The target is a DUF1330 domain-containing protein from Pseudomonadota.

Target sequence: MLKNKAAYLLFSFSQSENMKGFGTYARIADVILKKFGGELIIAGANASSISTFEGCWPAETGLSMIQFPSRQHLEDFWNCTEYQEIIEMRTNILKPNFTIGFSNK

Starting nanobody, numbered sequentially along the chain: QLQLVESGGGLVQAGGSMRLSCAASGSTGTYASGWHRQAPGKQRELVAAIVSGYGGWDDSVKGRFTISRDNTKNTVYLQMNSLKVEDTAVYYCARTLRPGGKIYSYWGQGTQVTVSS

Predicted complex (target, then binder):
């Protein structure tokens, strides 16, 4: 069975005790990502739900993951004007550790 | 010089509705607009924002507030339904003028909303 390779956008971020305003960002981002076929598949796994077996995972650091139908869909989402304009709404609340895109093979 | 003027605030009974307006003049472009509120002794908090026609609300208002824009009037609205006493605050509108600019760089002077039980 052959199909387009799914792509994943992985957010890693410092957790915050004050999440006021994040819901506003999240609701706008959800509408935008769905235009590009995105689906939020990991919604903010926090540090208490993350086990570090090898390597180093920073303290109090969480992650989220969005699946896209292809790498092109992911890149179009990231680069679209609408999403770029709301990035500060997220990063003012959750400081990014890294944000990366990847696909299977 | 962008000027933002809020209107529509006042006294309303709990369970009621109210619509705030934020008219802008002197603007050469608007990419993001938001409504913030500040209750006495509290930090100012974002309750709704709209970017390129995409609106969102914060969990603190649980979908009771809807932001919208009328580009022909250069005005942004906040429709507030099912108002609660804890929604009492001064409400401010804010805007970002251009892509990549500092978000919420320009602010209005605020309008008081008071919700009585």
């Amino acid at each position: 069975m052959l199909k387009n390779k799914a792509a994943y956008l992985l957010f890693s971020f410092s957790q915050s005790e004050n999440m006021k305003g994040f819901g506003t960002y999240a609701r706008i981002a959800d509408v935008i990502l769905k235009k590009f076929g995105g689906e939020l598949i990991i919604a903010g796994a926090n540090a208490s739900s993350i086990s570090t077996f090898e390597g180093c995972w920073p303290a109090e650091t969480g992650l989220s993951m969005i699946q896209f139908p292809s790498r092109q869909h992911l890149e179009d989402f990231w680069n679209c004007t609408e999403y770029q304009e709301i990035i500060e709404m997220r990063t003012n609340i959750l400081k990014p550790n890294f944000t990366i895109g990847f696909s299977n093979k | 010089q962008l000027q933002l003027v809020e209107s529509g605030g006042g006294l309303v009974q709990a369970g009621g509705s109210m619509r705030l307006s934020c008219a802008a003049s002197g603007s050469t472009g608007t990419y993001a607009s938001g409504w913030h509120r500040q209750a006495p002794g509290k930090q100012r908090e974002l309750v709704a924002a709209i970017v390129s026609g995409y609106g969102g609300w914060d969990d603190s208002v649980k979908g009771r507030f809807t932001i919208s824009r009328d580009n022909t009037k250069n005005t942004v609205y906040l429709q507030m339904n099912s108002l609660k006493v804890e929604d009492t605050a001064v409400y401010y509108c804010a805007r970002t003028l251009r892509p990549g600019g500092k978000i919420y760089s320009y602010w209005g002077q605020g309008t008081q909303v008071t919700v009585s039980s």

All structures and binding outcomes here are computational estimates, and none has been measured.

## Mutant 1: W57Y

W57, in the binder's CDR2 loop, lies against target R27 and makes backbone hydrogen bonds with target T24 and R27. With tyrosine in its place, predicted binding is reduced relative to the starting design. The mutant has no reliable pose, so its contacts cannot be read, but the smaller ring may cover the arginine less well.

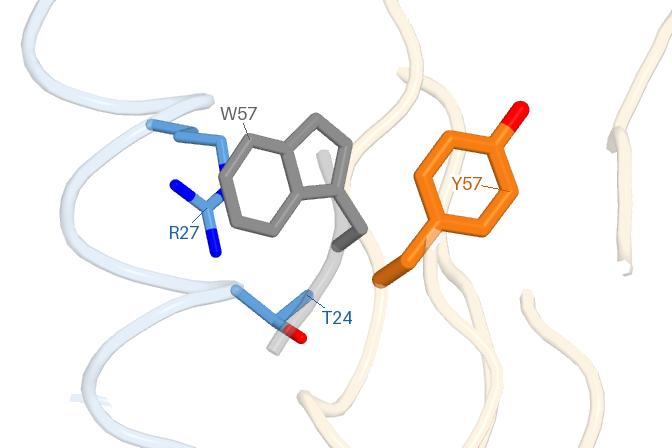
W57Y beside target T24 and R27, with the old side chain gray, the new one orange and target residues blue. The close-ups each come from a single predicted structure, whose polar contacts are dashed; the discussion ignores those that don't recur across predictions.

## Mutant 2: W57Q

W57Q replaces the same tryptophan over target R27 with a flexible, polar side chain. It underperforms the start in silico, and its placement is uncertain. Glutamine and tyrosine both retain the backbone groups, so the tryptophan side chain itself probably matters.

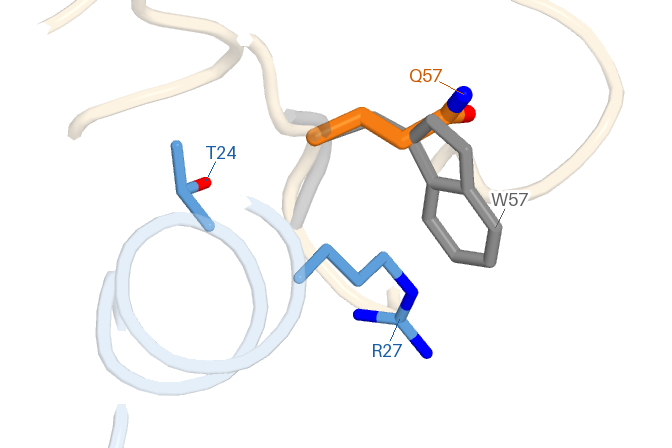
W57Q laid onto the starting pose, with target T24 and R27.

## Mutant 3: S52N+D58Y

In CDR2, S52 touches target E82, while D58 hydrogen-bonds to the backbone of target G21 and G23 and, through its own backbone, to T24. The pair is predicted to be deleterious. No clear pose emerges. Tyrosine may be too bulky to replace aspartate's close backbone contacts, though this mutant cannot separate the two mutations.

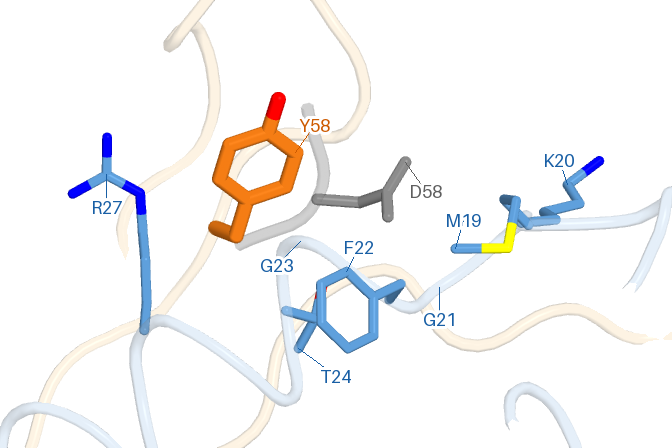
D58Y beside the target stretch from M19 to T24, and R27.

## Mutant 4: G55Y+I103R

Binder G55 only grazes target I28, and I103, in CDR3, only grazes target E88. The mutant comes out behind the start in the prediction and lacks a dependable pose. An arginine near a glutamate looks attractive, but any benefit might be outweighed by crowding a ring into glycine's space. Either mutation could be responsible.

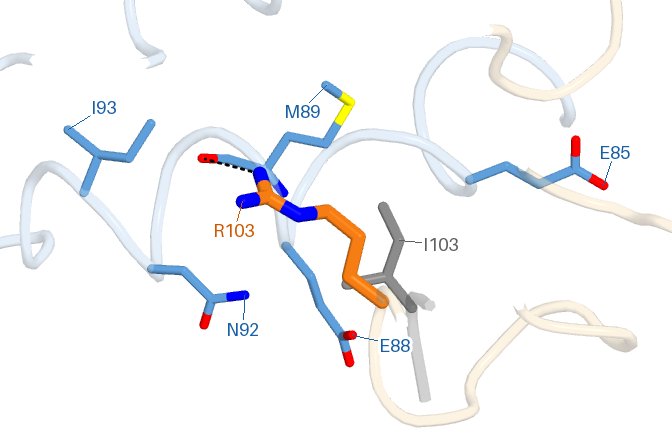
I103R with target E85, E88, M89, N92 and I93.

## Mutant 5: Y54K+Y104L

Binder Y54 rests on target V31, I32, K35 and E82 and hydrogen-bonds to K35, whereas binder Y104 has no consistent target contact. Together the mutations are predicted to destabilize the complex, so the start remains the best design so far. The new contacts are unresolved. Lysine could be repelled by target K35, although an indirect effect of Y104L is also possible.

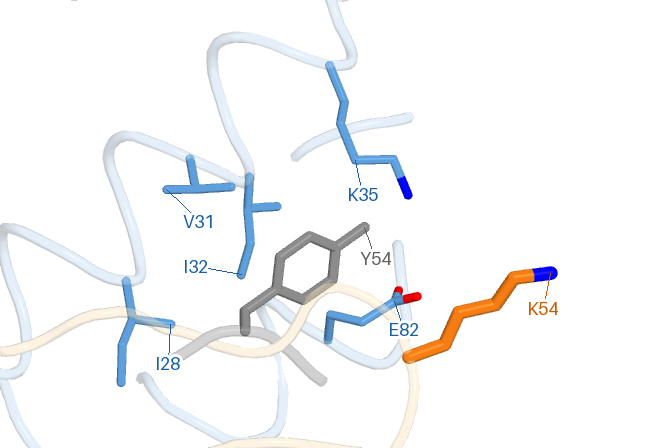
Y54K laid onto the starting pose, with target I28, V31, I32, K35 and E82.

## Mutant 6: Y54I

Y54I exchanges the same tyrosine, with its hydrogen bond to target K35, for a compact, branched hydrocarbon. Predicted binding is greatly improved, and this becomes the best design so far.

I54 sits against I28, V31 and I32, a hydrophobic patch on a target helix. Elsewhere, binder A32 now touches target E85, and framework Q43 hydrogen-bonds to target N18. Isoleucine probably fits the patch more closely and lets the nanobody settle, which appears to outweigh the lost hydrogen bond.

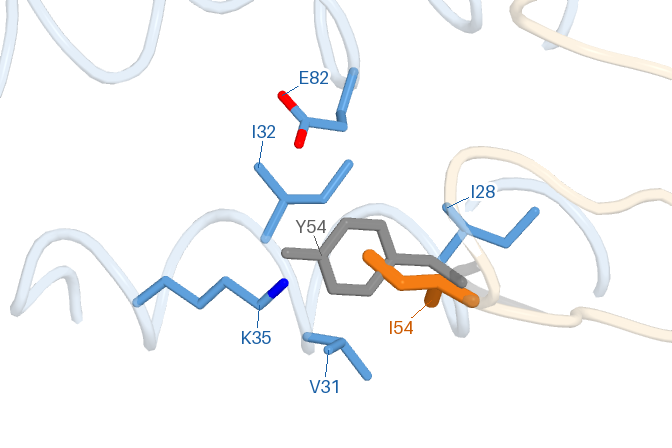
Y54I among target I28, V31, I32, K35 and E82.

## Mutant 7: I54L+W57Y

With Y54I carried forward, this mutant changes both binder I54 on the hydrophobic patch and W57 over target R27. It falls far behind in the prediction, with no trustworthy pose. W57Y was already unfavorable alone, so the loss cannot be assigned to leucine's different branching, although that may contribute.

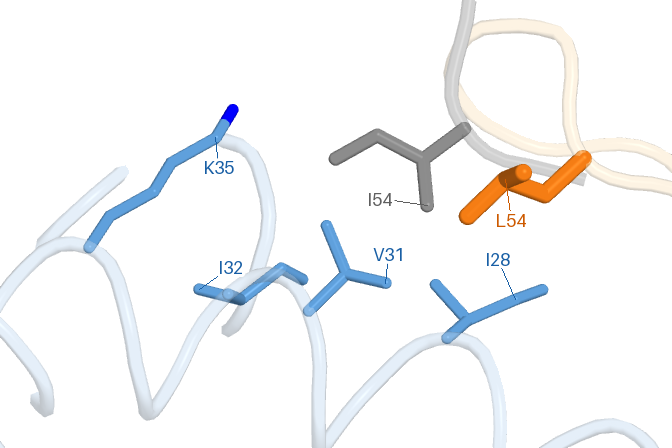
I54L with target I28, V31, I32 and K35.

## Mutant 8: R98Y+I103T

In the binder's CDR3, R98 leans on target E85, and I103 brushes target E88. The pair outperforms the best design so far in silico, and both mutations are kept.

Y98 lies against target T81 and Q84 and hydrogen-bonds to Q84, while T103 only skims Q84 and E88. Target E85 gains a hydrogen bond from binder T30 and contact with binder T96. Tyrosine offers both a flat surface and a polar tip, which may suit this polar helix face, but neither mutation is tested alone.

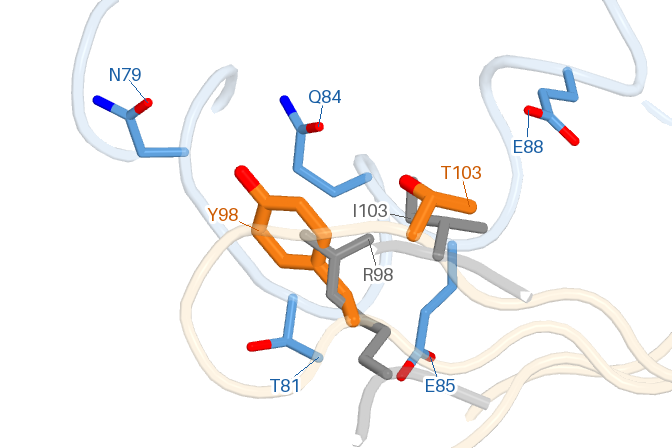
R98Y+I103T with target N79, T81, Q84, E85 and E88.

## Mutant 9: A49D+S52D

Binder A49 touches target M89, and binder S52 now hydrogen-bonds to target E82 as well as resting against it. Placing aspartate at both is predicted to be strongly deleterious. No pose is well defined, but chemistry suggests two causes: D49 would bury a charge against methionine, and D52 would face a like-charged glutamate.

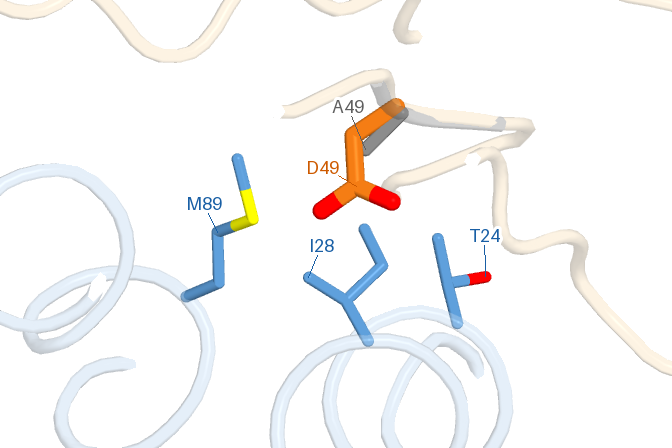
A49D laid onto the earlier design's pose, with target T24, I28 and M89.

## Mutant 10: T30S+G55T

T30, in the binder's CDR1, hydrogen-bonds to target E85, and binder G55 is just within reach of target I28. This combination is predicted to stabilize the complex and becomes the best design so far.

S30 keeps the bond to E85, T55 only brushes target R27 and I28, and binder Y98 loses its hydrogen bond to target Q84. These contacts do not explain the gain. Replacing glycine might stiffen CDR2 in a useful shape, but that is conjecture.

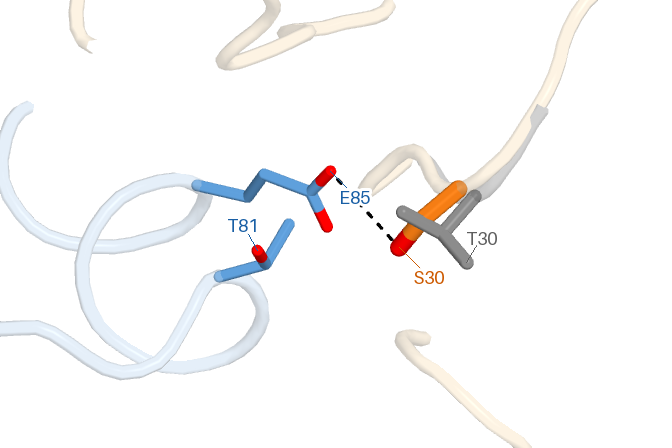
T30S with target T81 and E85.

## Mutant 11: I54D

Binder I54, now resting on target I28 and V31, becomes aspartate. Predicted binding is sharply reduced, and the nanobody has no settled placement. A carboxylate would have to shed water to lie against hydrocarbon, with no hydrogen bonds in return. This supports the idea that isoleucine's advantage over tyrosine depends on being nonpolar as well as smaller.

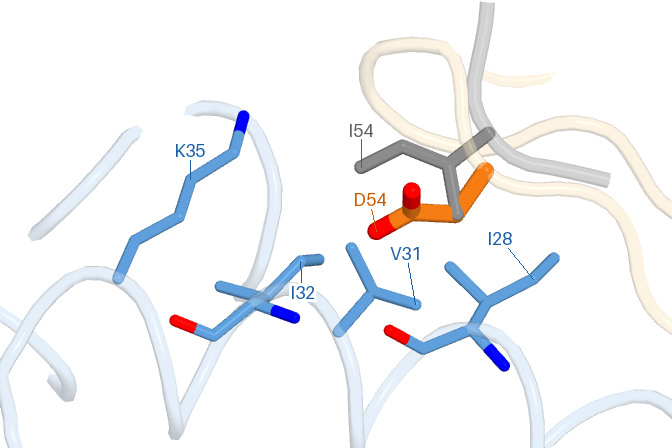
I54D laid onto the earlier design's pose, with target I28, V31, I32 and K35.

## Mutant 12: Y31H+L97H

Binder Y31 hydrogen-bonds through its backbone to target E85, which binder L97 scarcely reaches. The pair is predicted to be about neutral and is not carried forward. Both histidines make only glancing contact with E85, and binder Y98 regains its hydrogen bond to target Q84. Neither original side chain seems essential, though small opposing effects could be cancelling.

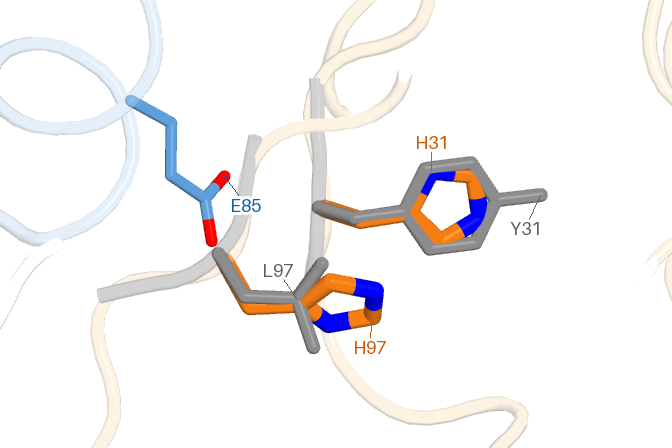
Y31H+L97H around target E85.

## Mutant 13: S30Y+D58R

Binder S30 hydrogen-bonds to target E85, while binder D58 bonds to the backbone of target G21 and, by its own backbone, to T24. The mutant underperforms by a wide margin in silico and yields no reliable pose. Arginine cannot accept hydrogen bonds as aspartate does and would bring positive charge near target K20. Tyrosine may also crowd position 30.

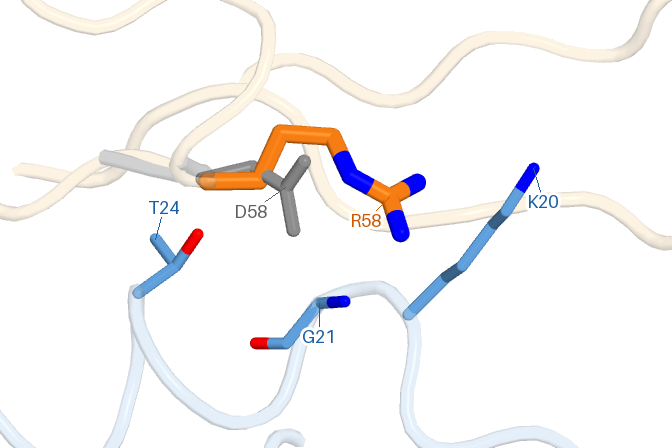
D58R laid onto the earlier design's pose, with target K20, G21 and T24.

## Mutant 14: W57Y

W57Y is now made alone on the best design so far, where the tryptophan still covers target R27 and makes backbone hydrogen bonds with T24 and R27. The mutant comes out behind in the prediction.

This time the contacts can be read. Y57 merely grazes target G23 and T24, binder L46 loses its backbone hydrogen bond to T24, and binder D59 loses its salt bridge with R27. The large indole ring probably helps hold these neighboring interactions in position.

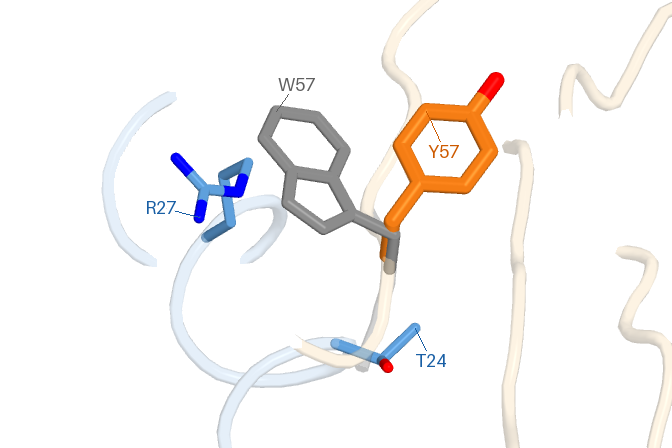
W57Y with target T24 and R27.

## Mutant 15: S52N

Binder S52, hydrogen-bonded to target E82, becomes asparagine. Predicted binding is essentially unchanged, so serine stays. N52 keeps the bond and also rests against E82, probably because its amide can stand in for serine as a donor. The bond from binder Y98 to target Q84 returns without evident benefit. This result points to D58Y as the likelier problem in mutant 3, although the background differs.

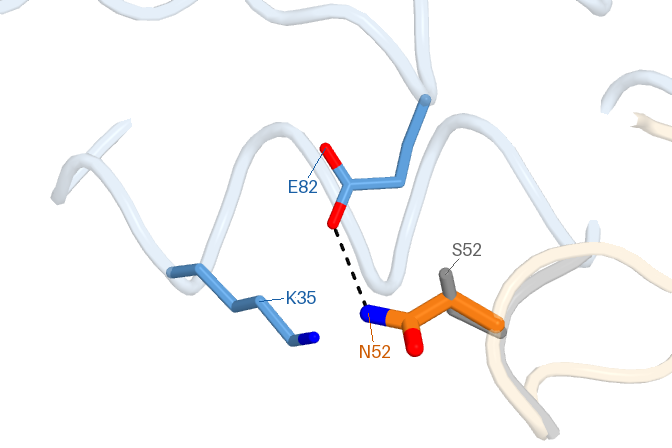
S52N with target K35 and E82.

## Mutant 16: S30K+V51I

Binder S30 hydrogen-bonds to target E85, and binder V51 is tucked against target E82 and I86. These mutations are predicted to destabilize the complex severely.

K30 lies against target T81 and forms no salt bridge with E85. I51 touches E82 and E85 but leaves I86, and binder Y31 loses its backbone bond to E85. One or both larger side chains probably disturb the close fit along this helix.

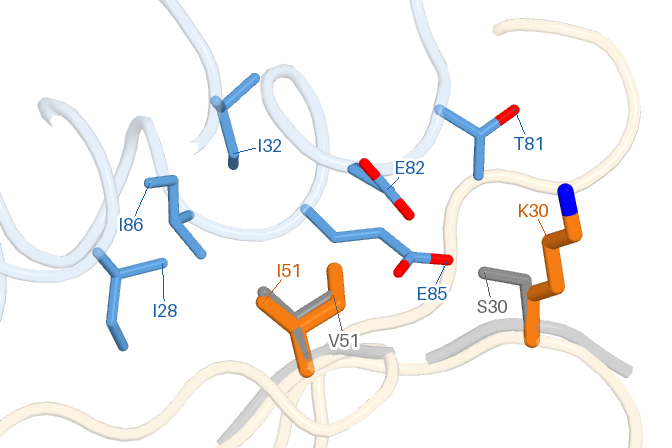
S30K+V51I with target I28, I32, T81, E82, E85 and I86.

## The overall best design

Mutant 10 ranks highest. It carries T30S+Y54I+G55T+R98Y+I103T, comes out far ahead of the start in the prediction, and has a confidently modelled interface.

Final sequence: QLQLVESGGGLVQAGGSMRLSCAASGSTGSYASGWHRQAPGKQRELVAAIVSGITGWDDSVKGRFTISRDNTKNTVYLQMNSLKVEDTAVYYCARTLYPGGKTYSYWGQGTQVTVSS

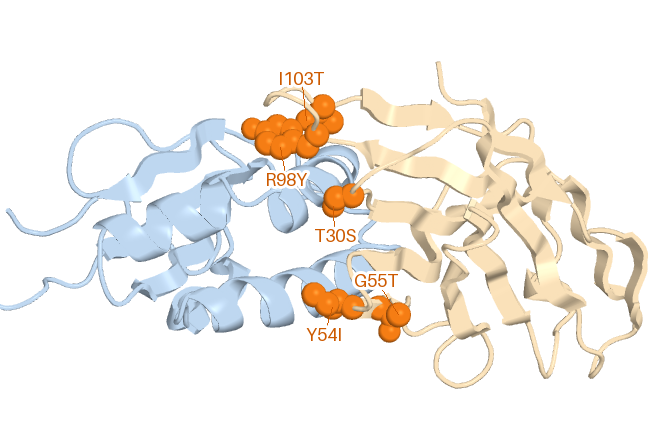
The final complex, with the target pale blue, the binder pale orange and side chains that differ from the start as orange spheres.

## What the predictions favor

The clearest preferences lie in the binder's CDR2. At position 54, the predictions favor a compact nonpolar side chain, isoleucine, against target I28 and V31. At 57 they favor tryptophan over tyrosine or glutamine on target R27. Nearby, binder D58 bonds to the target backbone at G21, D59 pairs with target R27, and L46 and A49 meet target M89.

Along the target's acidic helix, the favored design uses small, neutral hydrogen-bond donors: serine at binder position 30 for E85, and serine at 52 for E82, where asparagine does about as well. Binder V51 fits against target I86, and Y98 covers target T81 and Q84. The gains from R98Y+I103T and T30S+G55T can be credited only to the pairs.

The predictions argue against replacing W57 or putting charge at binder position 54. With less certainty, because the evidence comes from paired mutations, they also disfavor replacing D58, placing aspartate at 49 or 52, and adding large side chains at 30 or 55.